Client: The target is a DUF1905 domain-containing protein from unclassified Armatimonadota: MEIPFEAVAFEWRGPAPFLFARLPEEAAAQVRAVARELSYGWGCITCTVTVGDTTVKTSLMPKDGGYLVPLKVDLQRAENLTVDSVVVGTVRLGSG

The starting antibody Fv, numbered sequentially along each chain, is: VH: EVQLQESGPSLVKPSQTLSLTCSVTGDSVTSGFRNWIRKFPGNKLEYMGYINEFGFTYYNPSLKSRISITRDTSKNQYYLQLNSVTTEDTATYYCARGEPDGALHYWGQGTTLTVSS VL: DVLMTQTPLSLPVSLGDQASISCRSSQSLLSKDGYSSLEWYLQKPGQSPKLLIYKVSNRFSGVPDRFSGSGSGTDFTLKISRVEAEDLGVYYCFQVNINSATFGAGTKLELK

Consultant: Nothing here was measured; all structures and effects on binding are computed predictions.

Client: The first round is heavy-chain p.His105Gln, in CDR-H3, where histidine has no steady target contact. What is the predicted outcome?

Consultant: Impaired binding is predicted, with no reliable pose. Contacts don't explain it; histidine may support the loop's shape. The starting design remains our reference.

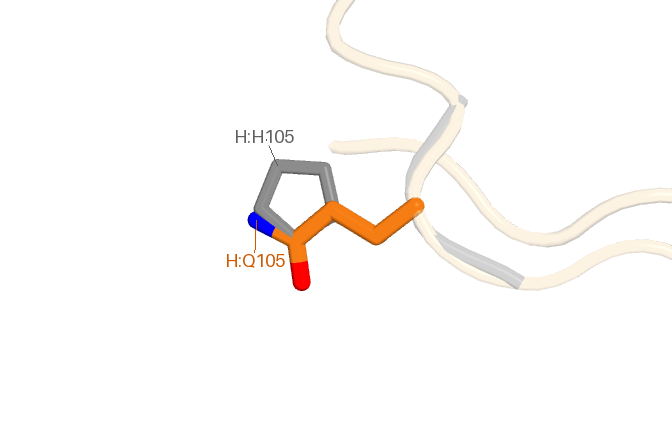
Heavy-chain p.His105Gln, with the old side chain gray and the new orange; target residues, blue in close-ups, are too distant to appear. Throughout, dashed lines are the polar contacts of just the one model drawn; the discussion ignores those that don't recur across predictions.

Client: Light-chain Ser31 and Lys32 in CDR-L1 graze target Arg36, while Asn97 in CDR-L3 grazes target Gly41 and Trp42. Does p.Ser31Leu + p.Lys32Arg + p.Asn97Gly strengthen the modelled hold?

Consultant: No, predicted binding gets weaker, and the placement is uncertain. Glycine could loosen CDR-L3, but no replacement can be singled out. The reference stays.

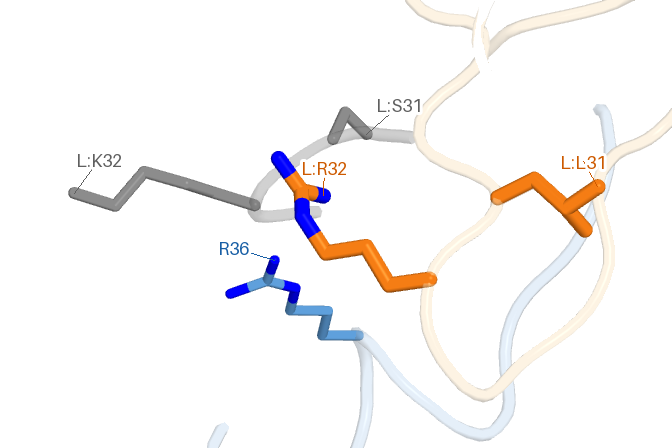
Light-chain p.Ser31Leu and p.Lys32Arg with target Arg36.

Client: Light-chain Asp33 skims target Arg36 and Ser39; Val96 packs against target Gly41 and Trp42, which Asn97 brushes. Does p.Asp33Phe + p.Val96Ala + p.Asn97Arg hurt?

Consultant: Yes, it hurts predicted binding and is dropped. No dependable pose emerges. Losing a negative charge near the target's arginine, or trimming the valine, might contribute.

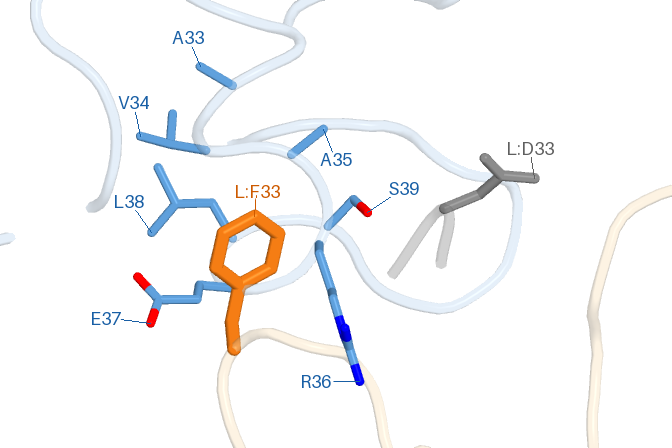
Light-chain p.Asp33Phe with target residues Ala33 through Ser39.

Client: Light-chain Gly34, in CDR-L1, lightly touches target Ala35, Arg36 and Ser39. Can p.Gly34Val out-bind the reference?

Consultant: Yes, it is predicted to, and becomes the reference. Valine only brushes target Ser39, Gly41 and Gly43. Heavy-chain Phe56 gains packing with target Met61, while heavy-chain Phe54 loses a backbone hydrogen bond to target Trp12. Those contacts explain little; a branched side chain may restrain the loop.

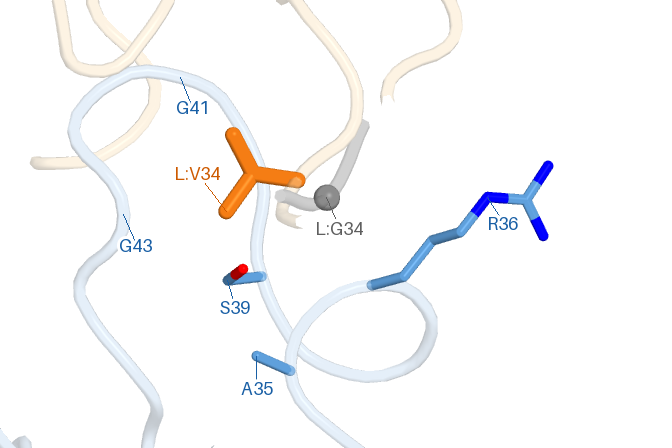
Light-chain p.Gly34Val with target Ala35, Arg36, Ser39, Gly41 and Gly43.

Client: Heavy-chain Asp101 grazes target Tyr40 and Gly41. Light-chain Tyr35 rests against target Arg36 and Tyr40 and hydrogen-bonds backbone to backbone with target Gly41; light-chain Asn97 brushes target Gly41 and Trp42. How does heavy-chain p.Asp101His + light-chain p.Tyr35Pro + light-chain p.Asn97Ser fare?

Consultant: Predicted binding improves, so all three carry forward. Histidine packs against and hydrogen-bonds to target Tyr40, which light-chain Val34 and Ser37 now also press against. Proline and serine keep their predecessors' contacts, though heavy-chain Pro100 loses its backbone bond to target Trp42. Enclosing the target's tyrosine ring plausibly helps, but the credit cannot be divided.

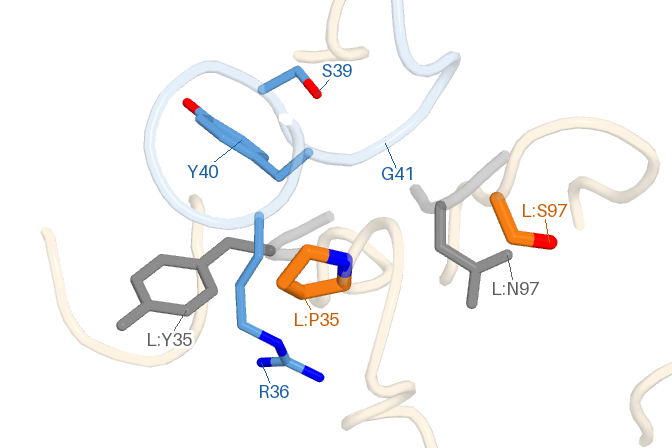
Light-chain p.Tyr35Pro and p.Asn97Ser with target Arg36, Ser39, Tyr40 and Gly41.

Client: Light-chain Pro35 now holds those contacts, Ser36 skims target Gly41, and Val96 sits against target Gly41 and Trp42. Does p.Pro35Arg + p.Ser36Thr + p.Val96Ala tighten the grip?

Consultant: No, predicted binding gets much weaker, without a trustworthy pose. Arginine might repel target Arg36, and alanine offers target Trp42 less surface, but neither is isolated. The reference stands.

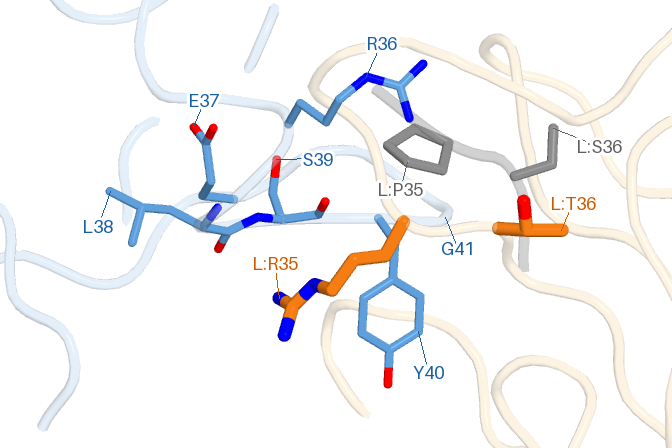
Light-chain p.Pro35Arg and p.Ser36Thr with target residues Arg36 through Gly41.

Client: In CDR-H3, heavy-chain Pro100 grazes target Tyr40, Trp42, Gly43 and Cys44, and heavy-chain His101 bonds to target Tyr40. Light-chain Pro35 meets that tyrosine too. Does heavy-chain p.Pro100Ile + heavy-chain p.His101Lys + light-chain p.Pro35Tyr do harm?

Consultant: Yes, predicted binding suffers badly, and the set is discarded. The pose is unresolved. Tyrosine served at light-chain 35 earlier, so suspicion falls on the heavy-chain replacements or the combination.

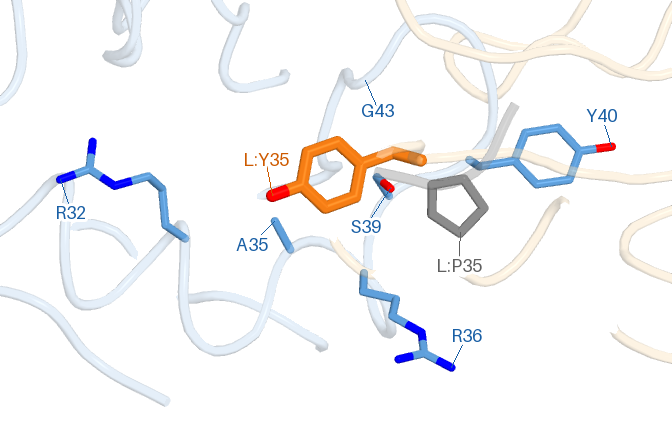
Light-chain p.Pro35Tyr with target residues including Arg36, Ser39 and Tyr40.

Client: Heavy-chain Tyr58 packs against target Trp42, Gly102 just reaches it, and His101 engages target Tyr40. Can p.Tyr58Trp + p.His101Met + p.Gly102Leu beat the reference?

Consultant: No, it falls far short in the prediction and finds no convincing position. Added bulk could crowd the target's tryptophan, and methionine cannot reproduce histidine's hydrogen bonding.

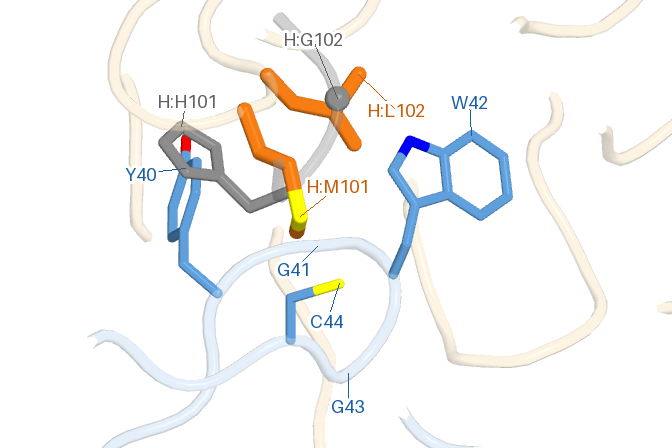
Heavy-chain p.His101Met and p.Gly102Leu with target residues Tyr40 through Cys44.

Client: Light-chain Lys32 makes glancing contact with target Arg36. How would you characterise p.Lys32Arg alone?

Consultant: Predicted binding is essentially unchanged, so lysine stays. Arginine forms a hydrogen bond to target Arg36 involving the backbone, with no evident benefit. This hints that the second round's loss had another cause, although the reference has since changed.

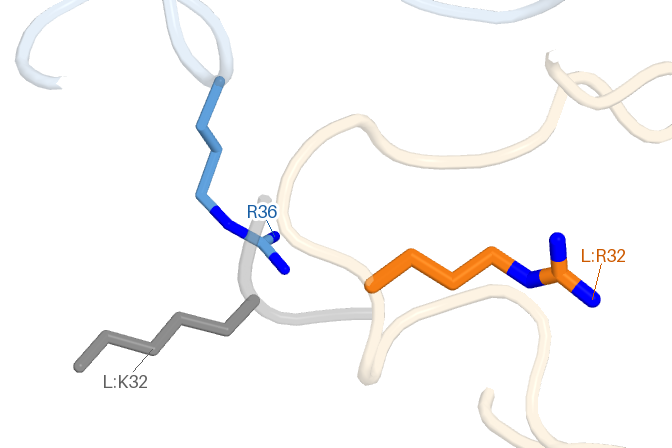
Light-chain p.Lys32Arg with target Arg36.

Client: Heavy-chain Gly55, in CDR-H2, brushes target Trp12, Pro15 and Ala16. Does p.Gly55Leu strengthen binding?

Consultant: No, predicted binding stays roughly where it was, and glycine remains. Leucine makes a backbone hydrogen bond to target Arg13, and heavy-chain Pro100 regains its bond to target Trp42, but light-chain Ile98 leaves target Pro62. These shifts may cancel.

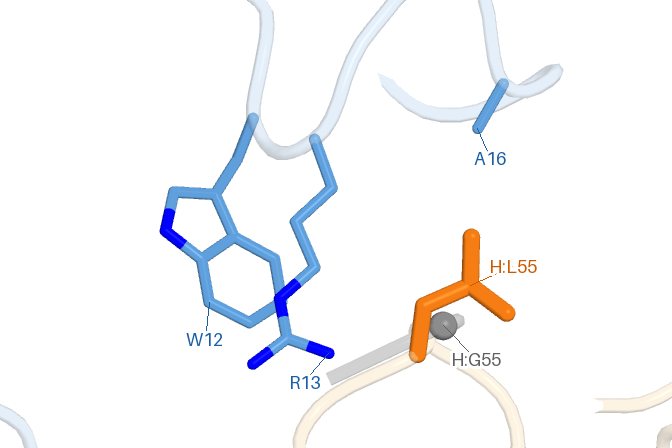
Heavy-chain p.Gly55Leu with target Trp12, Arg13 and Ala16.

Client: Heavy-chain Pro100 still only skims the target loop from Tyr40 to Cys44. Does p.Pro100Ile hurt by itself?

Consultant: No, it helps predicted binding and joins the reference. Isoleucine packs against target Cys44. Heavy-chain His101 trades its hydrogen bond to target Tyr40 for bonds to target Ser39 and the backbones of target Trp42 and Cys44. Replacing proline may free the loop to settle while adding hydrophobic contact. Isoleucine alone therefore seems unlikely to explain the seventh round.

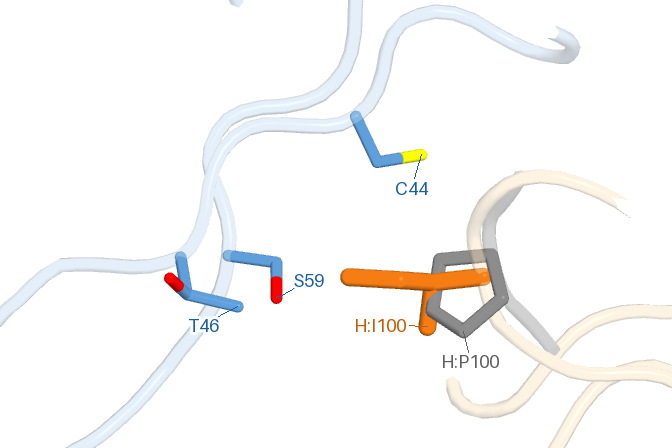
Heavy-chain p.Pro100Ile with target Cys44, Thr46 and Ser59.

Client: Light-chain Ser31 now has a backbone hydrogen bond with target Arg36. Can p.Ser31Thr outdo the reference?

Consultant: No, they tie in the prediction, so serine stays. Threonine merely grazes target Arg36, and light-chain Lys32 bonds there instead. Heavy-chain Thr70 gains target Pro15, while heavy-chain His101 loses its bond to target Ser39. The neighbouring lysine apparently compensates.

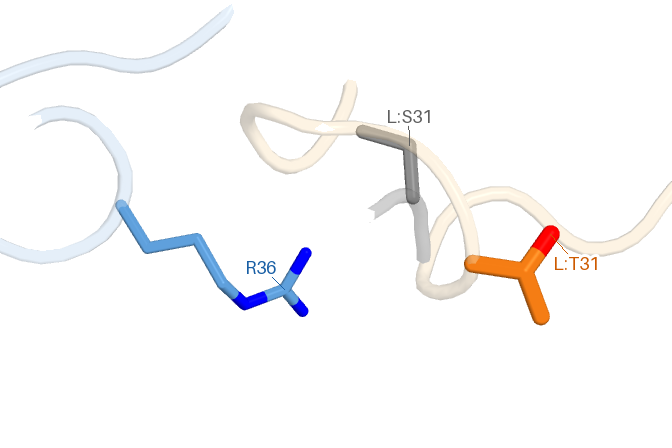
Light-chain p.Ser31Thr with target Arg36.

Client: Heavy-chain Phe56, in CDR-H2, nestles against target Trp12, Phe20, Met61 and Leu68. What is expected of p.Phe56Asn?

Consultant: Severely impaired binding is predicted, with no settled pose, so phenylalanine stays. Those strand residues form a hydrophobic patch, where a polar amide would probably give up water for little return.

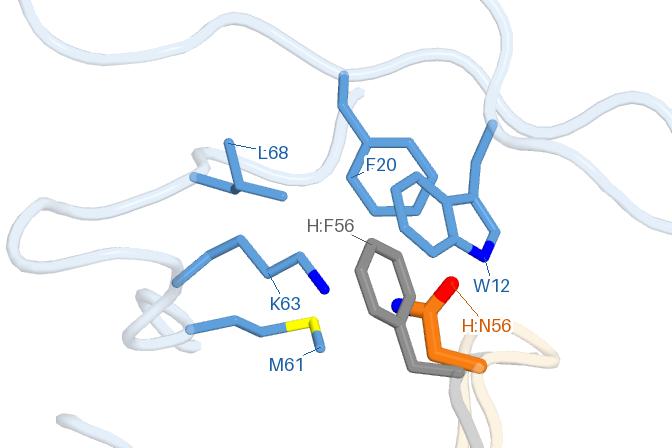
Heavy-chain p.Phe56Asn with target Trp12, Phe20, Met61, Lys63 and Leu68.

Client: Against that same patch, does heavy-chain p.Phe56Ser strengthen the hold?

Consultant: No, modelled binding gets far weaker, again without a credible pose. Small, polar serine likely leaves the patch uncovered. The reference is unchanged.

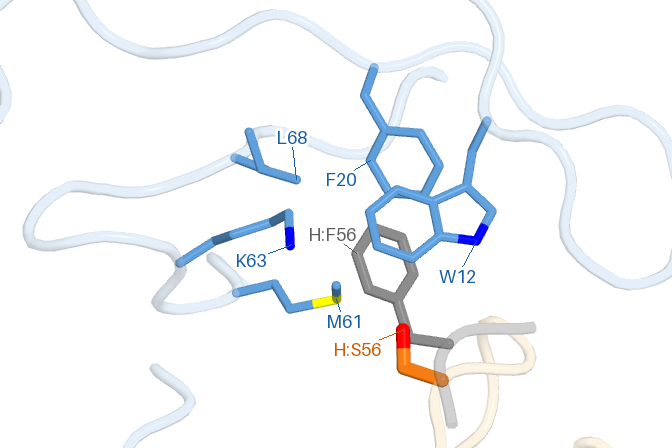
Heavy-chain p.Phe56Ser with target Trp12, Phe20, Met61, Lys63 and Leu68.

Client: Does swapping that ring through heavy-chain p.Phe56Met hurt?

Consultant: No, it helps predicted binding and becomes the reference. Methionine packs against only target Phe20 and Met61, while heavy-chain Thr57 and Thr70 gain target Pro15. Heavy-chain His101 loses its bond to target Ser39, and light-chain Asp33 its backbone bond to target Arg36. The site seems to need hydrophobic character rather than a ring, and flexibility may let CDR-H2 seat better.

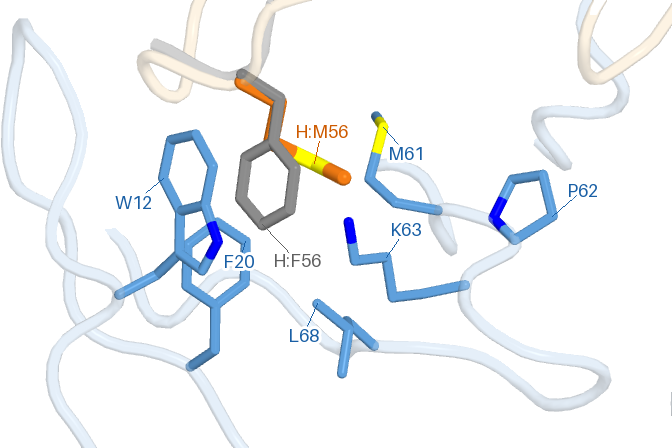
Heavy-chain p.Phe56Met with target residues including Trp12, Phe20, Met61 and Leu68.

Client: Heavy-chain His101 lies against target Tyr40 and shares a backbone bond with target Trp42. Light-chain Pro35 contacts target Arg36 and Gly41, and light-chain Val96 target Gly41 and Trp42. Can heavy-chain p.His101Phe + light-chain p.Pro35Leu + light-chain p.Val96Ile out-bind the reference?

Consultant: No, it is predicted to fall far short, and the pose is doubtful. Three larger side chains may overfill the space around one target loop, though individual blame is unclear.

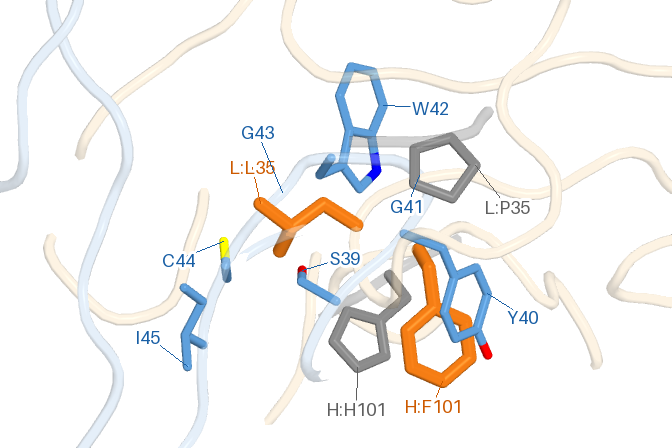
Heavy-chain p.His101Phe and light-chain p.Pro35Leu with target residues Ser39 through Ile45.

Client: Which design comes out best overall?

Consultant: The one carrying heavy-chain p.Phe56Met + p.Pro100Ile + p.Asp101His and light-chain p.Gly34Val + p.Tyr35Pro + p.Asn97Ser. It is predicted to bind far better than the start, with moderate confidence in its interface: VH: EVQLQESGPSLVKPSQTLSLTCSVTGDSVTSGFRNWIRKFPGNKLEYMGYINEFGMTYYNPSLKSRISITRDTSKNQYYLQLNSVTTEDTATYYCARGEIHGALHYWGQGTTLTVSS VL: DVLMTQTPLSLPVSLGDQASISCRSSQSLLSKDVPSSLEWYLQKPGQSPKLLIYKVSNRFSGVPDRFSGSGSGTDFTLKISRVEAEDLGVYYCFQVSINSATFGAGTKLELK

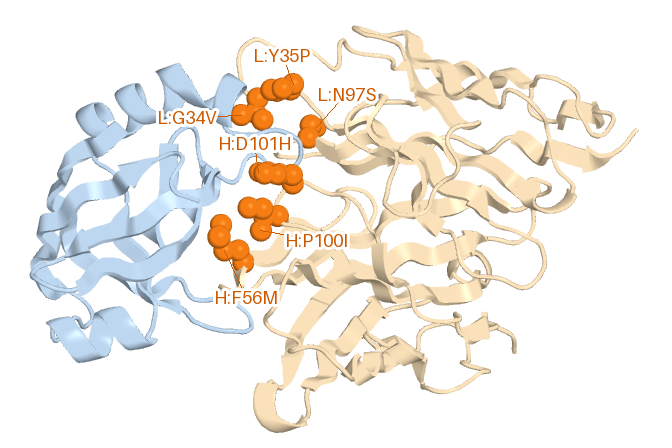
The final complex, target pale blue and binder pale orange, with side chains that differ from the start as orange spheres.

Client: What does this target want from a binder?

Consultant: The predictions favor gripping two regions. One is the target's Ser39 to Cys44 loop. Its Trp42 is surrounded by aromatic heavy-chain Phe33, Tyr47, Tyr50 and Tyr58 and small light-chain Val96 and Ala101. Its Tyr40 meets heavy-chain His101 and light-chain Val34, Ser37 and Lys55, and its Gly41 bonds to the backbones of light-chain Pro35 and Ile98. Branched hydrophobic side chains are favored at light-chain 34 and heavy-chain 100.

The other is the hydrophobic patch around target Phe20 and Met61, covered by heavy-chain Phe54 and, preferably, methionine at heavy-chain 56. Nearby, heavy-chain Glu53 forms a salt bridge with target Lys72.

The predictions argue against small polar residues at heavy-chain 56, glutamine at heavy-chain 105, and adding bulk at several positions around the target loop at once. Replacing heavy-chain His101 or light-chain Val96 also looks risky, though both were only changed alongside other residues.